User: My target is a DUF3806 domain-containing protein from Micrococcus, possibly a single domain of it: MVSMTEDAAQKNAPHTDAVGPLTDAEEQWVQDRLGFARQEGVDHLELDQVSAYADRQLAAVQAGELEPEVASVMLDVVAVLLGEHLGAAHGLQWVTVRDDDGTHLGLRDPFSSAVVFPQSTVGTHWNDGATGWVPQFVEWFGGQVRQVRGQG

The starting design is this 92-residue minibinder: GEIYYLVKNKEELEKFLKEQKEYYKKKLEEEKNLGPFERKFYEEALEFLETLDIEEALEIIEKKKVLGFYSSENGKKLAIYTYSDIIEEIKR

Predicted starting complex, target first:
Amino acid sequence: MVSMTEDAAQKNAPHTDAVGPLTDAEEQWVQDRLGFARQEGVDHLELDQVSAYADRQLAAVQAGELEPEVASVMLDVVAVLLGEHLGAAHGLQWVTVRDDDGTHLGLRDPFSSAVVFPQSTVGTHWNDGATGWVPQFVEWFGGQVRQVRGQG
Amino acid sequence: GEIYYLVKNKEELEKFLKEQKEYYKKKLEEEKNLGPFERKFYEEALEFLETLDIEEALEIIEKKKVLGFYSSENGKKLAIYTYSDIIEEIKR
């Protein structure tokens, strides 16, 4: 990782590799979370299962039942489930977006400019204390992708 | 939740702007049951798109290799984000 405090590295690093494919390690990171969800009985293709799992994990966080580091991992698992569902539903591809602080995982539509960052999506809804949001988000996002693809 | 639009060059920027302007114009002209809050948001988004400084946007693309915009599910807003702004928003 490029040091965030190094002047020369900061000036040169961010604008050369802004968006790119996952590394093998990043792909493994995604597969590990997906595998954990599968052990929990959640099929990412089943929207109702993804939604129920997201709501259960938020409830556990709100009840104080999860240590902070576990809550962080569970956010990542929910994010991977959401991302995998969206990828399957709309043909999106995992990408990395690089900045001065590191890399972040998102999914990009190969046919348009659209990108989603599932960890941010889950985090925002969790910060709002929202439940039941997953199906509405998936439907809304699909509409936005179709619109930006220029579908008539 | 949010959707982001990342454009890398003038062609993508111009296509994005044209399509988004057409979208918001259609919503304002055709939606029978448009509430005052939705109307305000669509008008603000259209004004943003129509007043965007294209040369400034292209300078950001040239310097940072990408320019970002986002739209919010709940806020119904469109805003400009540079590469660094996109990452800052993701961390929140």

What is the site like?

Reply: The target offers strands bearing V97, D99, H104 and V115, loops bearing S113 and F117, and a helical surface that includes F137, W140, F141 and Q144. All structures and outcomes here are computed rather than measured. The starting binder has no reliable pose on the target.

User: What does G1S/Y23Q do to the binder?

Reply: G1S/Y23Q is disfavored by the calculation, so the start remains the running best. The mutations add a hydroxyl at the N-terminus and remove a ring from helix 1. Neither design docks convincingly, leaving no contacts to compare.

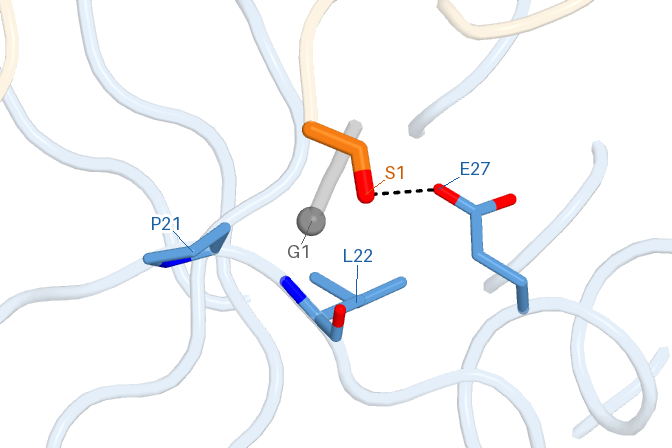
Binder G1S near target P21, L22 and E27, with the old binder overlaid on the new pose, the old side chain gray, the new orange and target residues blue. These views use one predicted model apiece and draw its polar contacts as dashes; a bond that most other predictions lack is treated as absent in the text.

User: And E2G/Y83P?

Reply: E2G/Y83P is superior by the score and becomes the running best. A credible pose appears, with P83 in binder helix 4 against target D99, and G2 in strand 1 grazing target V116, T121, F137, W140 and F141. Removing a charge beside that largely hydrophobic patch may help, as may a compact proline, but their effects are not separated.

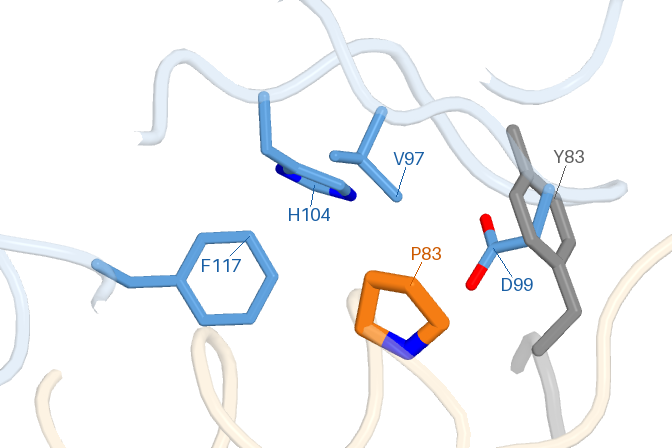
Binder Y83P with target V97, D99, H104 and F117, the old binder overlaid on the new pose.

User: How does I3Q fare?

Reply: The calculation strongly disfavors I3Q. In binder strand 1, I3 nestles against target A114, W140, F141 and Q144, whereas the mutant has no dependable pose. A polar amide probably fits poorly among those aromatic rings.

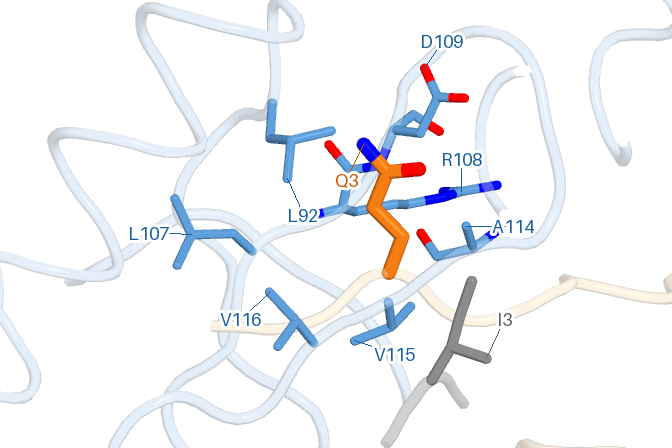
Binder I3Q overlaid on the earlier pose, near target A114, V115 and V116.

User: What about I87E?

Reply: I87E is favored and carried forward. Both side chains rest against target H104 from binder helix 4, but glutamate may better suit that polar ring. Elsewhere, binder Y23 meets target Q151 and the R92 backbone hydrogen-bonds to target N127, while Y5 loses its bond to target Q144.

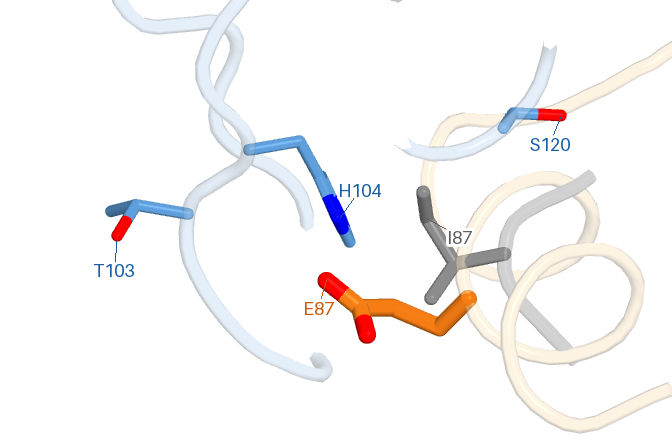
Binder I87E beside target T103, H104 and S120.

User: What happens with E73P?

Reply: E73P is far inferior by the score. The binder's loop glutamate hydrogen-bonds to target H125 and lies against F137 and W140. Proline keeps only the W140 contact, and binder Q20 and Y23 both lose target Q151. The missing hydrogen bond and a stiffer loop could each contribute.

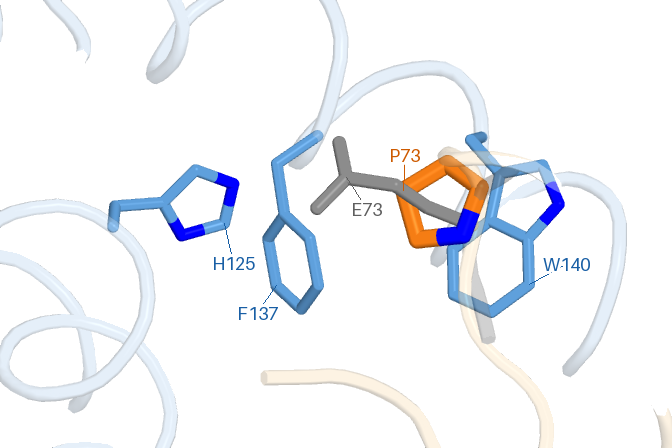
Binder E73P with target H125, F137 and W140.

User: How about F16T/S71F/S84R?

Reply: This mutant is heavily disfavored and cannot be placed reliably. Beforehand, binder F16 in helix 1 and S71 in strand 2 only brush target S113 and W140, respectively, while S84 in helix 4 hydrogen-bonds to target D99 and D101. Arginine may be too long for that arrangement despite its complementary charge, though any of the three mutations could be responsible.

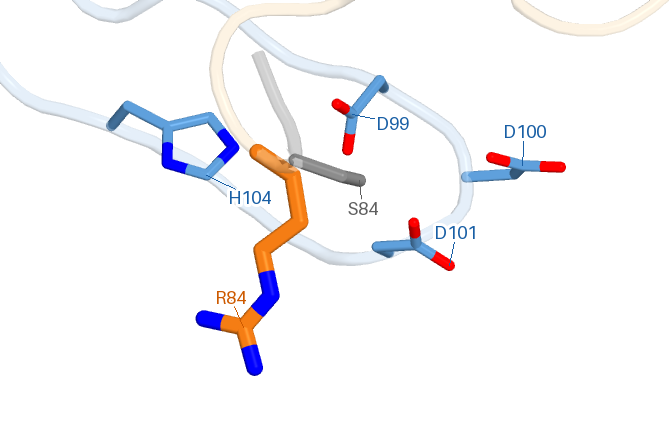
Binder S84R among target D99, D100, D101 and H104.

User: And L6S/Q20R/S71E?

Reply: L6S/Q20R/S71E is far superior by the score and becomes the running best. In binder strand 1, S6 gives up leucine's packing against target V97 and V115, keeps the backbone pairing with S113 and adds a hydrogen bond to that residue's backbone. Binder Y4 now reaches V97. In helix 1, R20 bonds to target Q144 where glutamine bonded to Q151, and E71 skims Q144 as well as W140.

Binder T82 also gains a bond to target D99. Against that, the binder's Y23, S84 and R92 lose their respective packing or hydrogen bonds with Q151, D101 and N127, and its K8 approaches the like-charged target R108. The new hydrogen bonds may outweigh those costs, but no single mutation can take the credit.

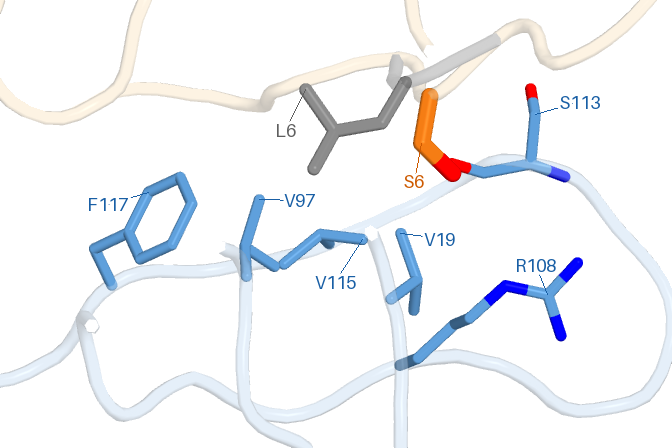
Binder L6S with target V97, R108, S113 and V115.

User: What does G1Q/R20P do?

Reply: The calculation sharply disfavors G1Q/R20P. Binder G1 lightly touches target T121, T124, H125 and F137, and R20 bonds to Q144, but the mutant lacks a trustworthy pose. Proline cannot make that bond and may distort helix 1, while glutamine could crowd the terminus.

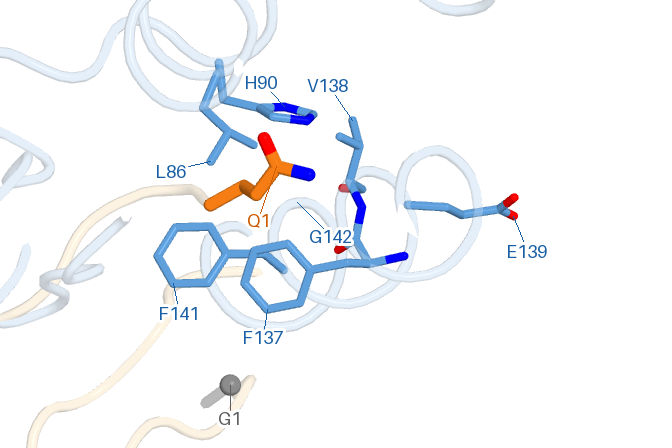
Binder G1Q overlaid on the earlier pose, near target F137, V138 and F141.

User: And R92L?

Reply: R92L is much inferior by the score. The binder's terminal arginine only grazes target N127, leucine makes no lasting contact, and binder E19 gains a hydrogen bond to the backbone of target G152. These small changes do not explain so large a drop.

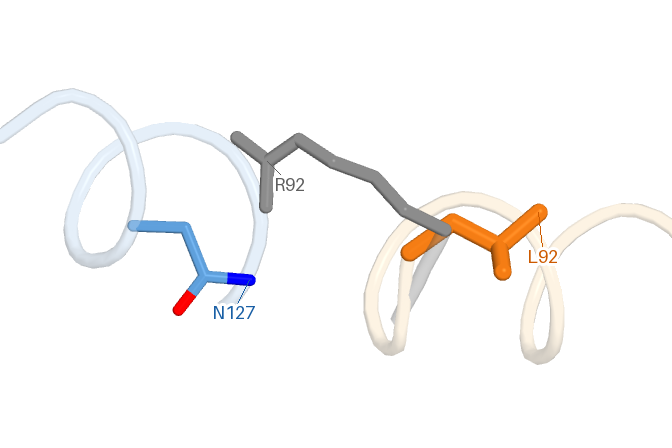
Binder R92L beside target N127.

User: How does Y4F/E73G compare?

Reply: It is strongly disfavored, with no clear docking position. In the running best, binder Y4 pairs its backbone with target V115 and covers V97, V115 and F117. Phenylalanine retains the ring, whereas glycine removes the side chain that meets target H125, F137 and W140. That casts suspicion on E73G, but the tyrosine hydroxyl could matter too.

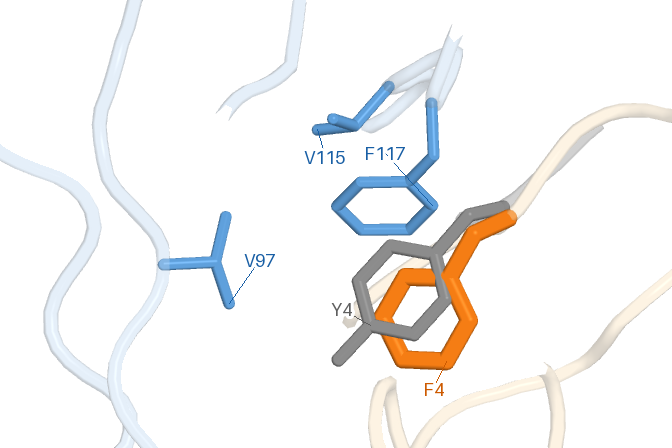
Binder Y4F with target V97, V115 and F117.

User: What about G2S/Y23H/T82N?

Reply: By the score, this mutant is far inferior, and its pose is uncertain. Before the change, binder G2 lies by the target's aromatic patch, Y23 rests on Q147, and loop residue T82 both contacts and hydrogen-bonds to D99. Crowding at position 2 or a poorer fit at either other position is plausible.

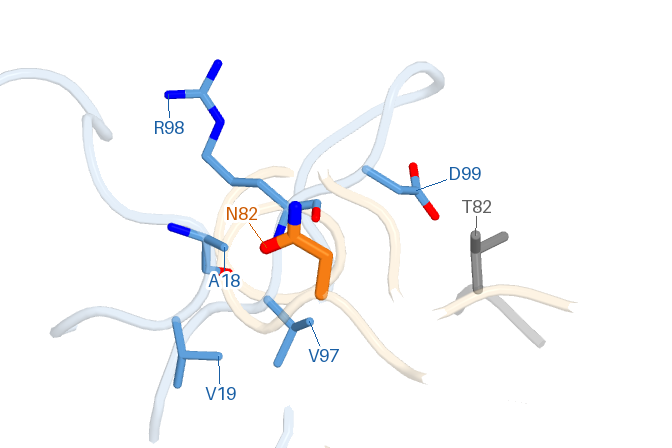
Binder T82N overlaid on the earlier pose, near target V97, R98 and D99.

User: What comes of E71Y?

Reply: E71Y is disfavored by a wide margin. Tyrosine packs against target W140, which glutamate only skims, and binder Y5 gains target A114. However, binder Y4 loses target V97, and R20 loses its bond to Q144. The bulky ring may shift the binder away from more useful contacts.

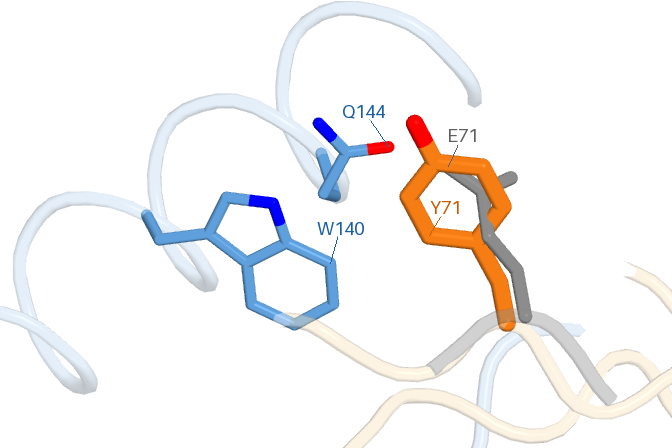
Binder E71Y beside target W140 and Q144.

User: And S6I/T82L?

Reply: S6I/T82L is inferior by the score. Binder I6 keeps the backbone pairing with target S113 but trades serine's extra bond for packing against V115 and F117. L82 loses the bond to target D99 and scarcely reaches it. Binder G1 and Y5 gain contacts, yet Y4 loses target V97, and E87 and I90 lose hydrogen bonds to target H104 and N127. The added hydrophobic packing apparently does not repay those losses.

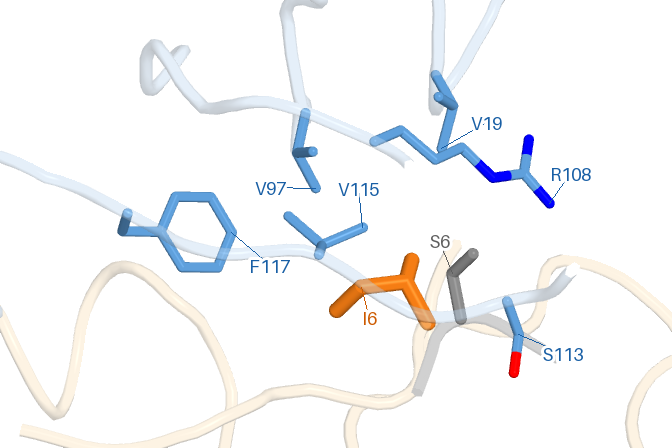
Binder S6I with target S113, V115 and F117.

User: How does E71D/S84R do?

Reply: The calculation heavily disfavors E71D/S84R and gives no secure pose. Aspartate shortens a binder side chain that only brushes target W140 and Q144, while arginine replaces a serine bonded to target D99 and H104. Both mutants containing S84R fare badly, suggesting limited room there, although neither isolates it.

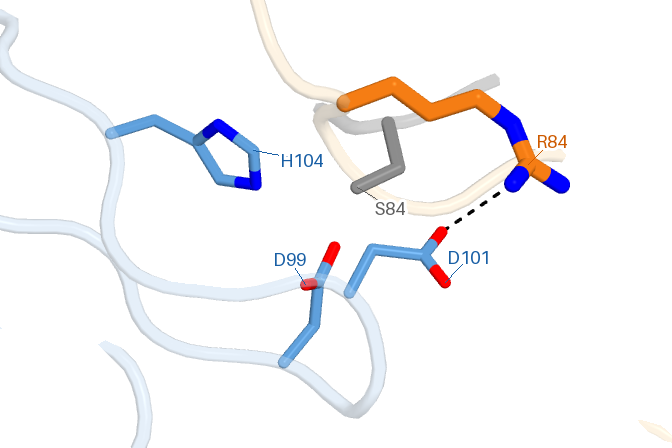
Binder S84R with target D99, D101 and H104.

User: What about Y4S/R20K/K26L?

Reply: This mutant is far inferior by the score, and its placement is unresolved. Serine removes the binder ring covering target V97, V115 and F117, a likely cost. Lysine may not reproduce arginine's bond to target Q144, while K26 in helix 1 has no consistent target contact to lose.

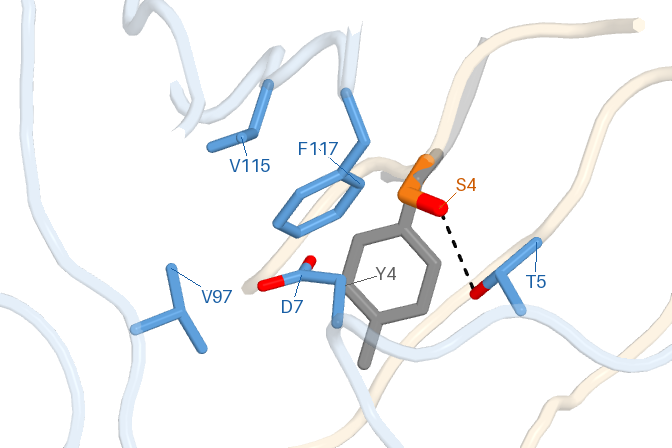
Binder Y4S with target V97, V115 and F117.

User: And S72D?

Reply: S72D is strongly disfavored, leaving no reliable pose. S72 in binder strand 2 makes only glancing contact with target W140, so the contacts do not explain the result. Another acid between binder E71 and E73 might disturb the local structure.

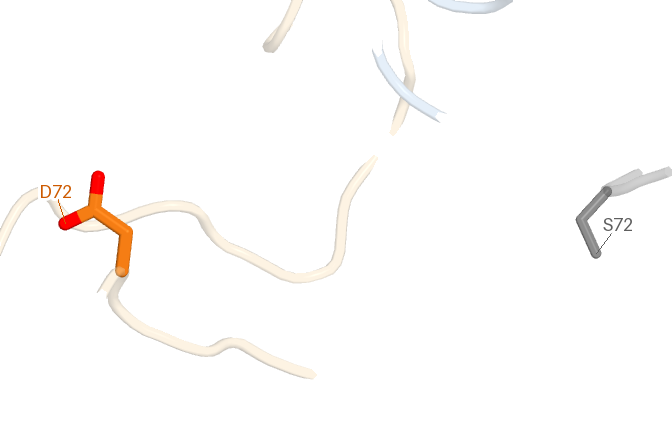
Binder S72D overlaid on the earlier pose, with no target residue close enough to draw.

User: Which design is best overall?

Reply: The design carrying E2G/L6S/Q20R/S71E/Y83P/I87E is far superior to the start by the score and has a confidently predicted interface: GGIYYSVKNKEELEKFLKERKEYYKKKLEEEKNLGPFERKFYEEALEFLETLDIEEALEIIEKKKVLGFYESENGKKLAIYTPSDIEEEIKR

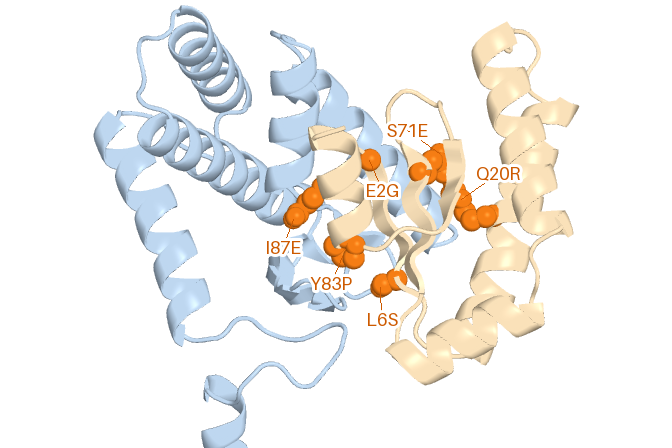
The final complex, with the target pale blue, the binder pale orange and side chains that differ from the start as orange spheres.

User: What does this target want from a binder?

Reply: The predictions favor a binder strand that pairs with the backbone of target S113 and V115. It carries hydrophobic I3 against target W140 and F141, and aromatic Y4 over V97, V115 and F117, flanked in the best design by small G2 and S6.

Around target D99 and H104, they favor compact or hydrogen-bonding binder residues: T82, P83, S84 and E87. Nearby, binder I86 and I90 supply hydrophobic packing, and K64 forms a salt bridge with target D100. On the helical surface, binder E73 and R20 provide long polar side chains that reach target H125 and Q144.

Single mutations argue against glutamine at binder position 3, tyrosine at 71, aspartate at 72, proline at 73 and leucine at 92. Combined mutations suggest, less firmly, keeping the ring at 4 and avoiding bulk at 84. Overall, predicted binding is best when hydrophobic side chains cover the target's nonpolar patches and the surrounding hydrogen bonds stay intact.